How could a small protein hold a surface where greasy side chains lay among both acids and bases? Covering the nonpolar groups meant displacing water from their charged neighbours, which is costly unless those charges find partners. That was the problem posed by this site on the outer membrane protein assembly factor BamD, from Bacteroidota.

The target sequence was: MQRYPTSTHNDECKAKTLELQEKLVEKSYLSARLYYDLKEYRAATVSLANSLKEYPETKYREELMFLKLDALYLLAVNSVPEKKVERYQTTLDEYYSFIEEYPQSKFTKDVNRIFESTTKYLKADPAVKQTENN

The starting minibinder, 94 residues long, was: NQEEKEEKEDMREILEDDQKEDLTDIEIQIRALERALKRLERMRKRKEENGEDDDSSSSSGSPFNLTKAEVKSLIRKSKKLLNLDRQEQELKSQ

Co-folded model of the target and the binder:
């Protein structure tokens, strides 16, 4: 009577699948980092959001969430006045998401500066809430 | 100075793209990757001007975690996704 090590084959397939998944996660992270490093903040926010959605348990999650917050903030800073309020509001929403998940982080100092700048802008009077320029 | 001029031009292009209401997220990403390729090519040219051989390129010479080949692959994948999205939109508009 012969026994086959079917569990050994299944373990090998699982290990190769995990290795491939880790490579895809890393590639997703590096692609998003590329946009951020190039100061392509709109492209970066898209790529960072997609990476976090596709790989929610990525080992890069804390950094990806910080980069997304910073990219949203810098996009708002660089926006024309007509786009600033909406983009700063998105930044504020992302700030609360970050601190809820990471109330203590190596990024906390930078995150708090983003919050202070964002809320200062949003509290500024309607002079910055101009209608869209057509 | 030359590098500063190139960065200002890149930023101008980025701001112009952001103001184009008809660009999709995929198109914005493709344009960002094309700018990245131009920057990598400028860095290669500066290495040649310094007398460094292209074949002697080291892994430490890139300011990005991705190589030129990897950036090109991302452009191809992004363009393929754009084509599929456009085909789907055409079918839905019938």
């Amino acid at each position: 009577m012969q026994r086959y090590p079917t569990s050994t084959h299944n373990d090998e397939c699982k290990a190769k699948t995990l290795e491939l998944q880790e490579k895809l996660v890393e590639k997703s992270y590096l692609s998003a980092r590329l946009y951020y490093d190039l100061k392509e903040y709109r492209a970066a926010t898209v790529s960072l959001a997609n990476s976090l959605k596709e790989y929610p348990e990525t080992k890069y999650r804390e950094e990806l969430m910080f980069l997304k917050l910073d990219a949203l903030y810098l996009l708002a800073v660089n926006s024309v006045p007509e786009k600033k309020v909406e983009r700063y509001q998105t930044t504020l929403d992302e700030y609360y998401s970050f601190i809820e998940e990471y109330p203590q982080s190596k990024f906390t100092k930078d995150v708090n500066r983003i919050f202070e700048s964002t809320t200062k802008y949003l509290k500024a009077d309607p002079a910055v809430k101009q209608t869209e320029n057509n | 100075n030359q590098e500063e001029k190139e960065e200002k031009e890149d930023m101008r292009e980025i701001l112009e793209d952001d103001q184009k209401e008809d660009l999709t997220d995929i198109e914005i990403q493709i344009r960002a990757l094309e700018r990245a390729l131009k920057r990598l090519e400028r860095m290669r040219k500066r290495k040649e001007e310094n007398g460094e051989d292209d074949d002697s390129s080291s892994s430490s010479g890139s300011p990005f975690n991705l190589t030129k080949a990897e950036v090109k692959s991302l452009i191809r994948k992004s363009k393929k996704l754009l084509n599929l999205d456009r085909q789907e939109q055409e079918l839905k508009s019938q």

Nothing was measured in a laboratory, and every structure and outcome was computed. Each candidate was compared with the parent sequence, the best design up to that point. Residues are the binder's unless assigned to the target.

The first candidate carried R35->A. With this mutation in place, predicted binding was far weaker than for the parent sequence. R35, in helix 2, had formed a salt bridge with the target's E40. Alanine made no lasting contact and the binder adopted another pose, suggesting that the charge pair had helped orient it.

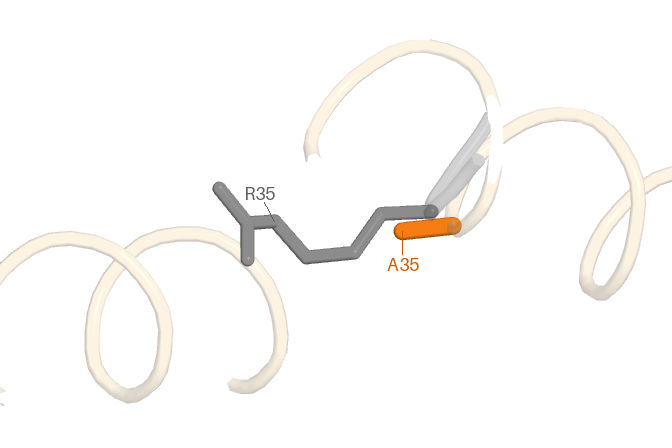
R35->A is shown with the old binder laid onto the new pose, the old side chain gray and the new one orange, while target residues, blue in close-ups, are too distant to appear. Only one of the repeated predictions is pictured each time, with dashes for its possible hydrogen bonds; some don't hold up in repeat predictions, and the text doesn't count them.

The predicted interaction between the target and the E21->D variant benefited. Both acids at this loop position paired with the target's K83, while A36 lost its packing against target L38. The shorter side chain may have held the salt bridge with less flexibility, though the contacts did not establish that. This became the parent sequence.

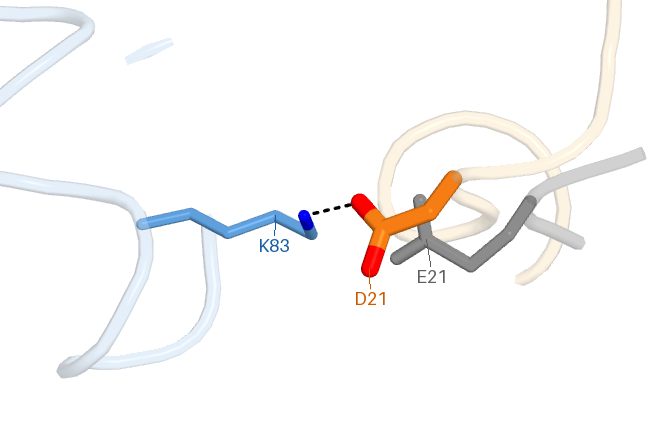
E21->D is shown with target K83.

Next came I14->E/R35->K/K80->Q, and the modelled hold on the target was far looser. Position 14 in helix 1 stopped packing against target E40, and lysine at 35 did not preserve the salt bridge to it. The binder shifted, bringing helix 3 against target L34, D37 and L38, with Q80 only grazing the surface. Losing both E40 contacts was a plausible cause.

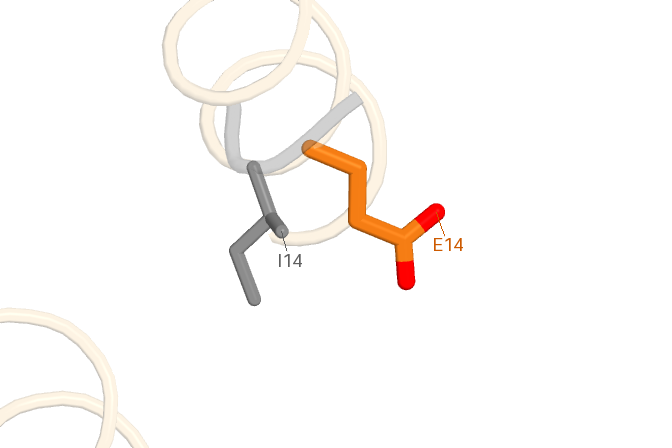
I14->E is shown with the old binder laid onto the new pose and no target residue nearby.

When introduced into this binder, D17->I severely impaired predicted binding. D17, in helix 1, had made a backbone hydrogen bond to target R42, and the variant could not be placed reliably. Isoleucine retains a backbone, so perhaps its branched, nonpolar side chain disturbed the local geometry.

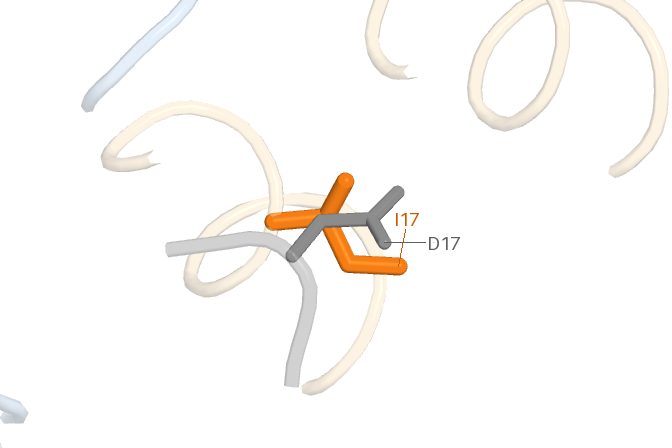
D17->I is shown on the earlier pose, with no target residue nearby.

K77->E yielded a binder expected to grip about as firmly as the parent sequence. This helix 3 position went from brushing target L30 to forming a salt bridge with target K27. The new pair may only have repaid the cost of shedding water, and it was not kept.

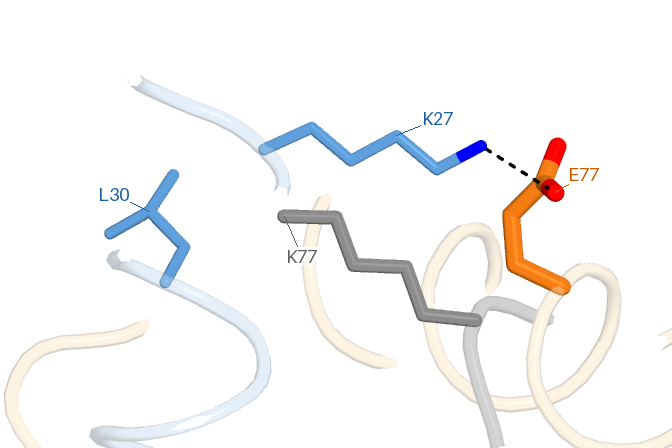
K77->E is shown with target K27 and L30.

With D18->S/K20->R/A32->G/F64->V in place, computed binding was far weaker, and no dependable pose emerged. D18 had made backbone hydrogen bonds to target R42 and R87 and rested against target L75, while K20 had also bonded to that R42. A32 had packed against target Y35 and E40, and F64 against target L38. No single mutation could take the blame.

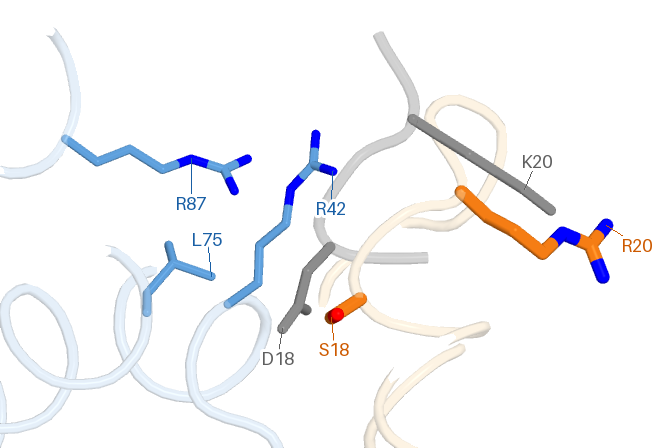
D18->S/K20->R is shown on the earlier pose with target R42, L75 and R87.

The modelled interaction between the target and the D18->Y variant suffered greatly. This mutation alone left the binder's placement uncertain. A small acid in helix 1 presumably suited the space beside target R42 and R87 better than a bulky, neutral ring.

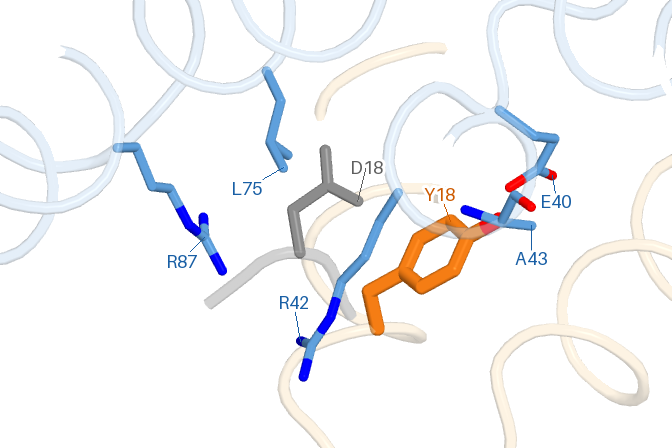
D18->Y is shown on the earlier pose with target R42, L75, R87 and their neighbours.

The next candidate was D18->E/Q19->D/I28->V/A36->R, whose predicted hold was far looser. E18 lost the aspartate's contacts, and V28 lost isoleucine's packing against target R42 and A43. Position 19 left target V80 and K83 and, in a different pose, brought its new negative charge near target E40. R36 paired with that glutamate, apparently without making up for the losses.

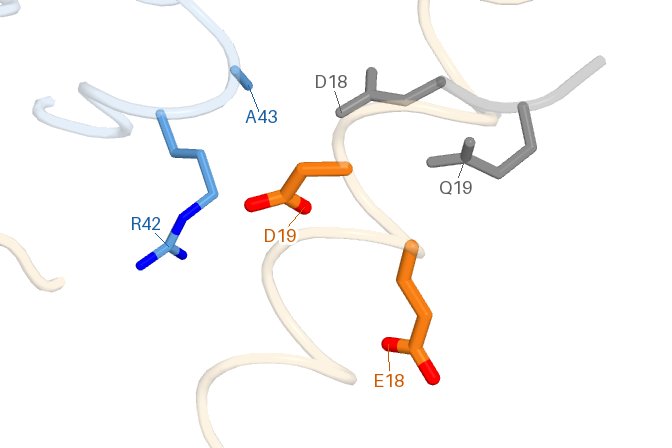
D18->E/Q19->D is shown with target R42 and A43, the old binder laid onto the new pose.

Introducing L33->M/R39->M/L74->I impaired computed binding. Position 33 moved from target Y35 to target L38, and M39 lacked the arginine's hydrogen bond to that leucine's backbone. In the changed pose, position 74 traded target L34 for target D37 and L38. Nonpolar contacts seemed a poor substitute for the original arrangement, although the three effects were inseparable.

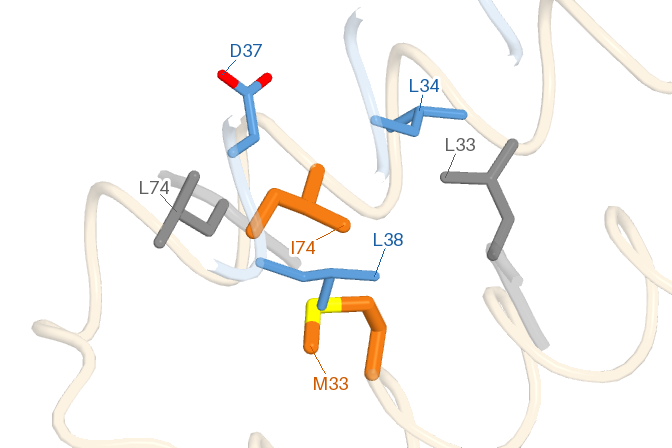
L33->M/L74->I is shown with target L34, D37 and L38, the old binder laid onto the new pose.

M11->R/Q19->R/K47->A/F64->Y yielded a binder predicted to grip more firmly. R19, in helix 1, still lay against target V80 and added a salt bridge to target E82, a pairing suited to arginine's long stem and charged tip. L15 and D18 also engaged target V80. Loop residue 64 moved from target L38 to target K39, which position 11 no longer touched, and position 47 remained out of contact. All four mutations were carried forward, with their individual contributions unknown.

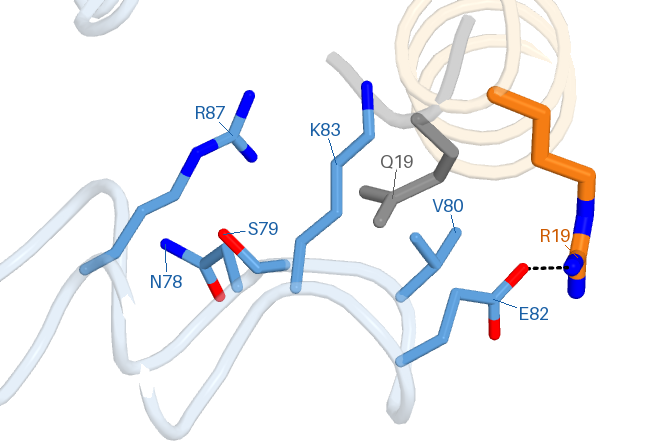
Q19->R is shown with target V80, E82, K83 and their neighbours.

With I14->V/L15->H/K77->R/L84->V in place, predicted binding was far weaker. Position 14 had no stable contact before or after, but H15 lost leucine's packing against target V80. Helix 3 gained contacts, with V84 against target K23, E26 and K27, and R77 paired with target D37 but close to the positive target R33. The shift cost D17 and D18 hydrogen bonds, suggesting that helix 3 could not compensate for helix 1.

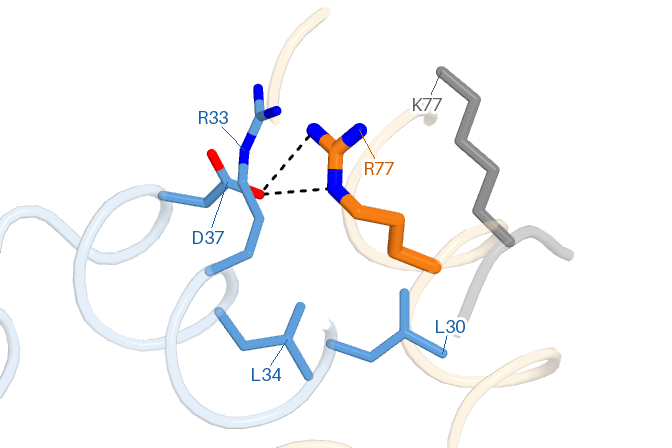
K77->R is shown with target L30, R33, L34 and D37, the old binder laid onto the new pose.

The computed interaction with the K68->I variant suffered. Neither residue at this helix 3 position touched the target consistently, yet the pose shifted, L66 met target L34, and R39 lost its bond to the backbone of target L38. The effect appeared indirect.

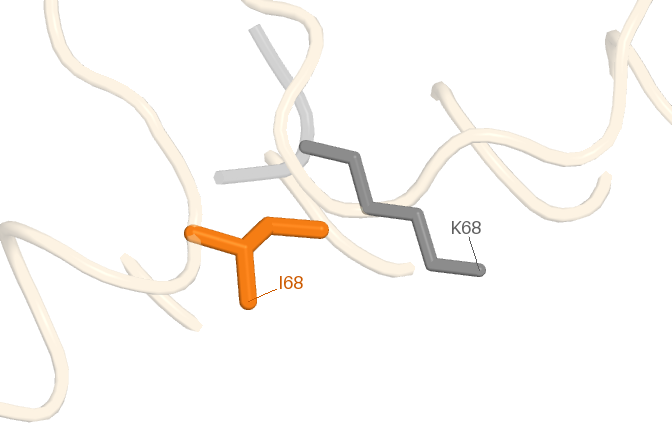
K68->I is shown with the old binder laid onto the new pose and no target residue nearby.

K77->E was then tried on the current parent sequence, and the modelled hold was far looser. Where lysine had skimmed target L34, glutamate paired with target R33, while R19 lost target V80 and E82, and D18 lost its bond to target K83. A previously tolerated mutation had become costly, perhaps because its new salt bridge competed with helix 1's contacts.

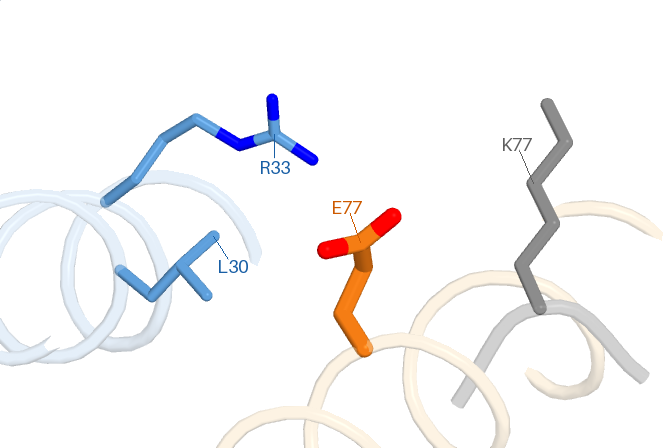
K77->E is shown with target L30 and R33, the old binder laid onto the new pose.

Introducing D17->L/D21->E/A32->Y/L81->I severely impaired predicted binding and left no trustworthy pose. D17 had bonded to target R42, D21 had paired with target K83, and both A32 and L81 had packed against target Y35. Crowding at 32 was one possible cause, as was another nonpolar replacement for D17.

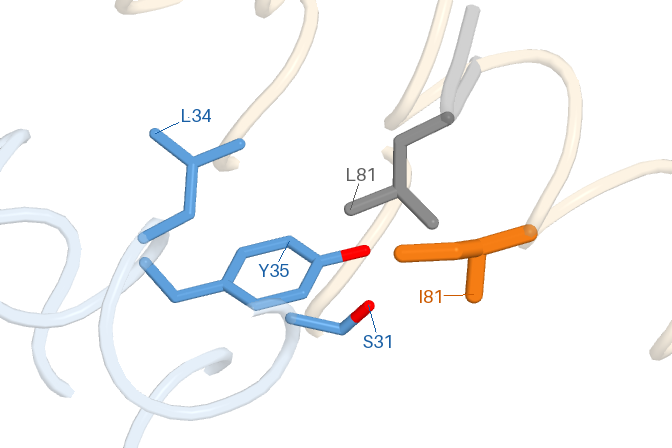
L81->I is shown on the earlier pose with target S31, L34 and Y35.

A36->V yielded a binder expected to grip less firmly. In helix 2, valine kept alanine's contact with target L38 and also reached target Y35, while further packing appeared elsewhere. The contacts did not explain the decline.

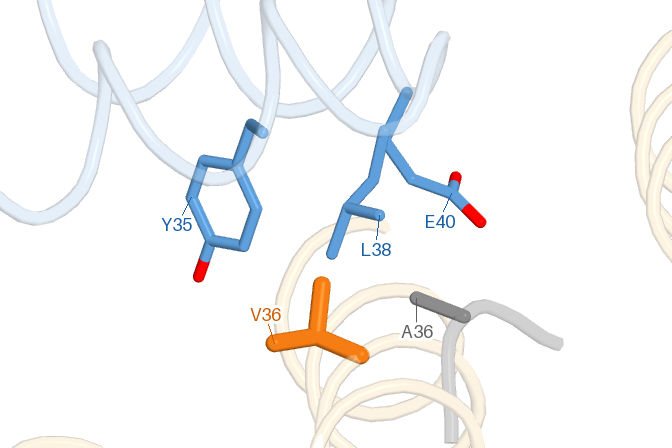
A36->V is shown with target Y35, L38 and E40.

With A36->I/L84->K/D85->V in place, computed binding was stronger. I36 extended beyond target L38 to target Y35 and E40, and Q29 gained packing against target V46. In helix 3, however, K84 brought a like charge near target K27, and V85 gave up aspartate's hydrogen bond to target Y35. Despite this mixed chemistry, the candidate became the parent sequence.

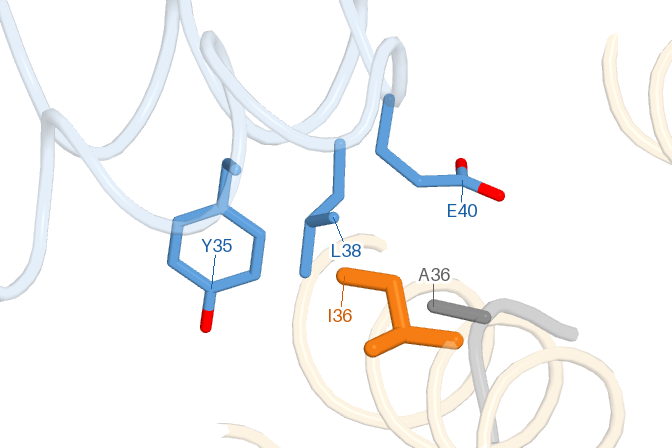
A36->I is shown with target Y35, L38 and E40.

Then came D25->E/T67->R/K80->P, whose predicted hold was looser. E25 stayed against target V46 and added a hydrogen bond to target N50, R67 reached target L34, and P80 removed a positive charge near target K27. Against these apparent gains, Y64 lost target K39, and proline may have strained helix 3.

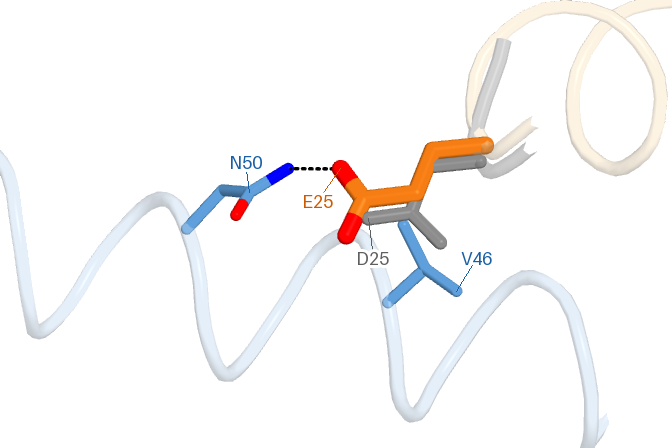
D25->E is shown with target V46 and N50.

The modelled interaction with the I36->A variant was essentially unaffected. Alanine retained only the contact with target L38, so isoleucine's extra packing seemed dispensable here. That pointed to the mutations at 84 and 85 for the earlier gain, without separating or explaining them. The parent sequence kept I36.

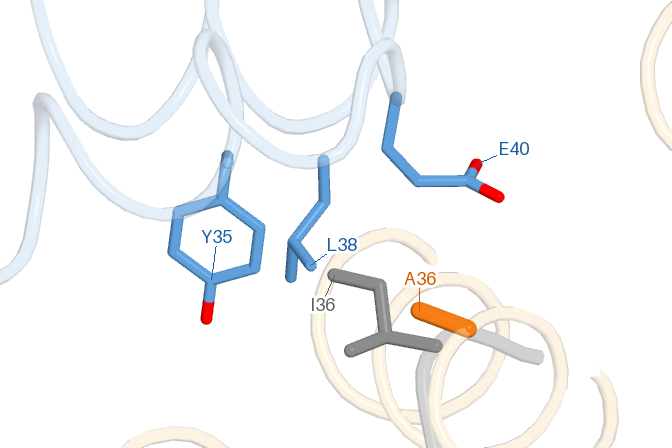
I36->A is shown with target Y35, L38 and E40.

The best design overall carried M11->R/Q19->R/E21->D/A36->I/K47->A/F64->Y/L84->K/D85->V and was predicted to bind far better than the start, with a confidently modelled interface.

Its sequence was: NQEEKEEKEDRREILEDDRKDDLTDIEIQIRALERILKRLERMRKRAEENGEDDDSSSSSGSPYNLTKAEVKSLIRKSKKLLNKVRQEQELKSQ

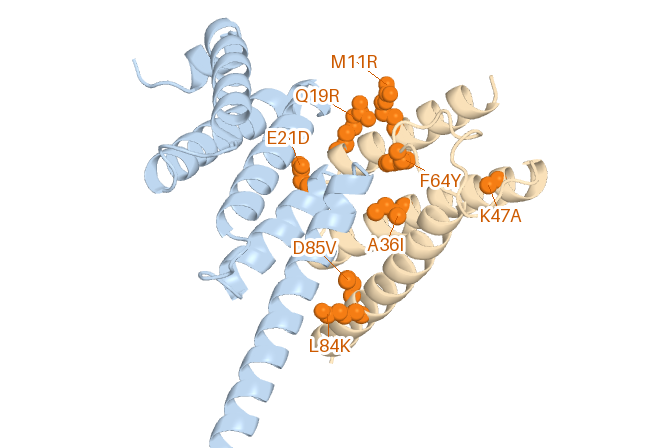
The whole final complex is shown with the target pale blue, the binder pale orange and the side chains that differ from the start as orange spheres.

What, then, did this target want? In helix 1 and the following loop, the predictions favored small acids: D17 beside target R42, D18 paired with target R87, and D21 paired with target K83. Alongside them, L15 and the long stem of R19 covered target V80. In helix 2 they favored arginines at 35 and 39 facing target E40, with nonpolar I28 against target A43 and V46, and A32 and L33 against target Y35. Aromatic Y64 and nonpolar L81 extended that packing, though many of these positions were never tested alone. Position 36 accepted alanine or isoleucine in the final background, while valine had fared worse in an earlier one.

The predictions argued against putting bulky, uncharged residues at 17 or 18, removing the arginine at 35, or gaining helix 3 contacts at the expense of helix 1. An extra salt bridge or more packing was never, by itself, a reliable sign of stronger predicted binding.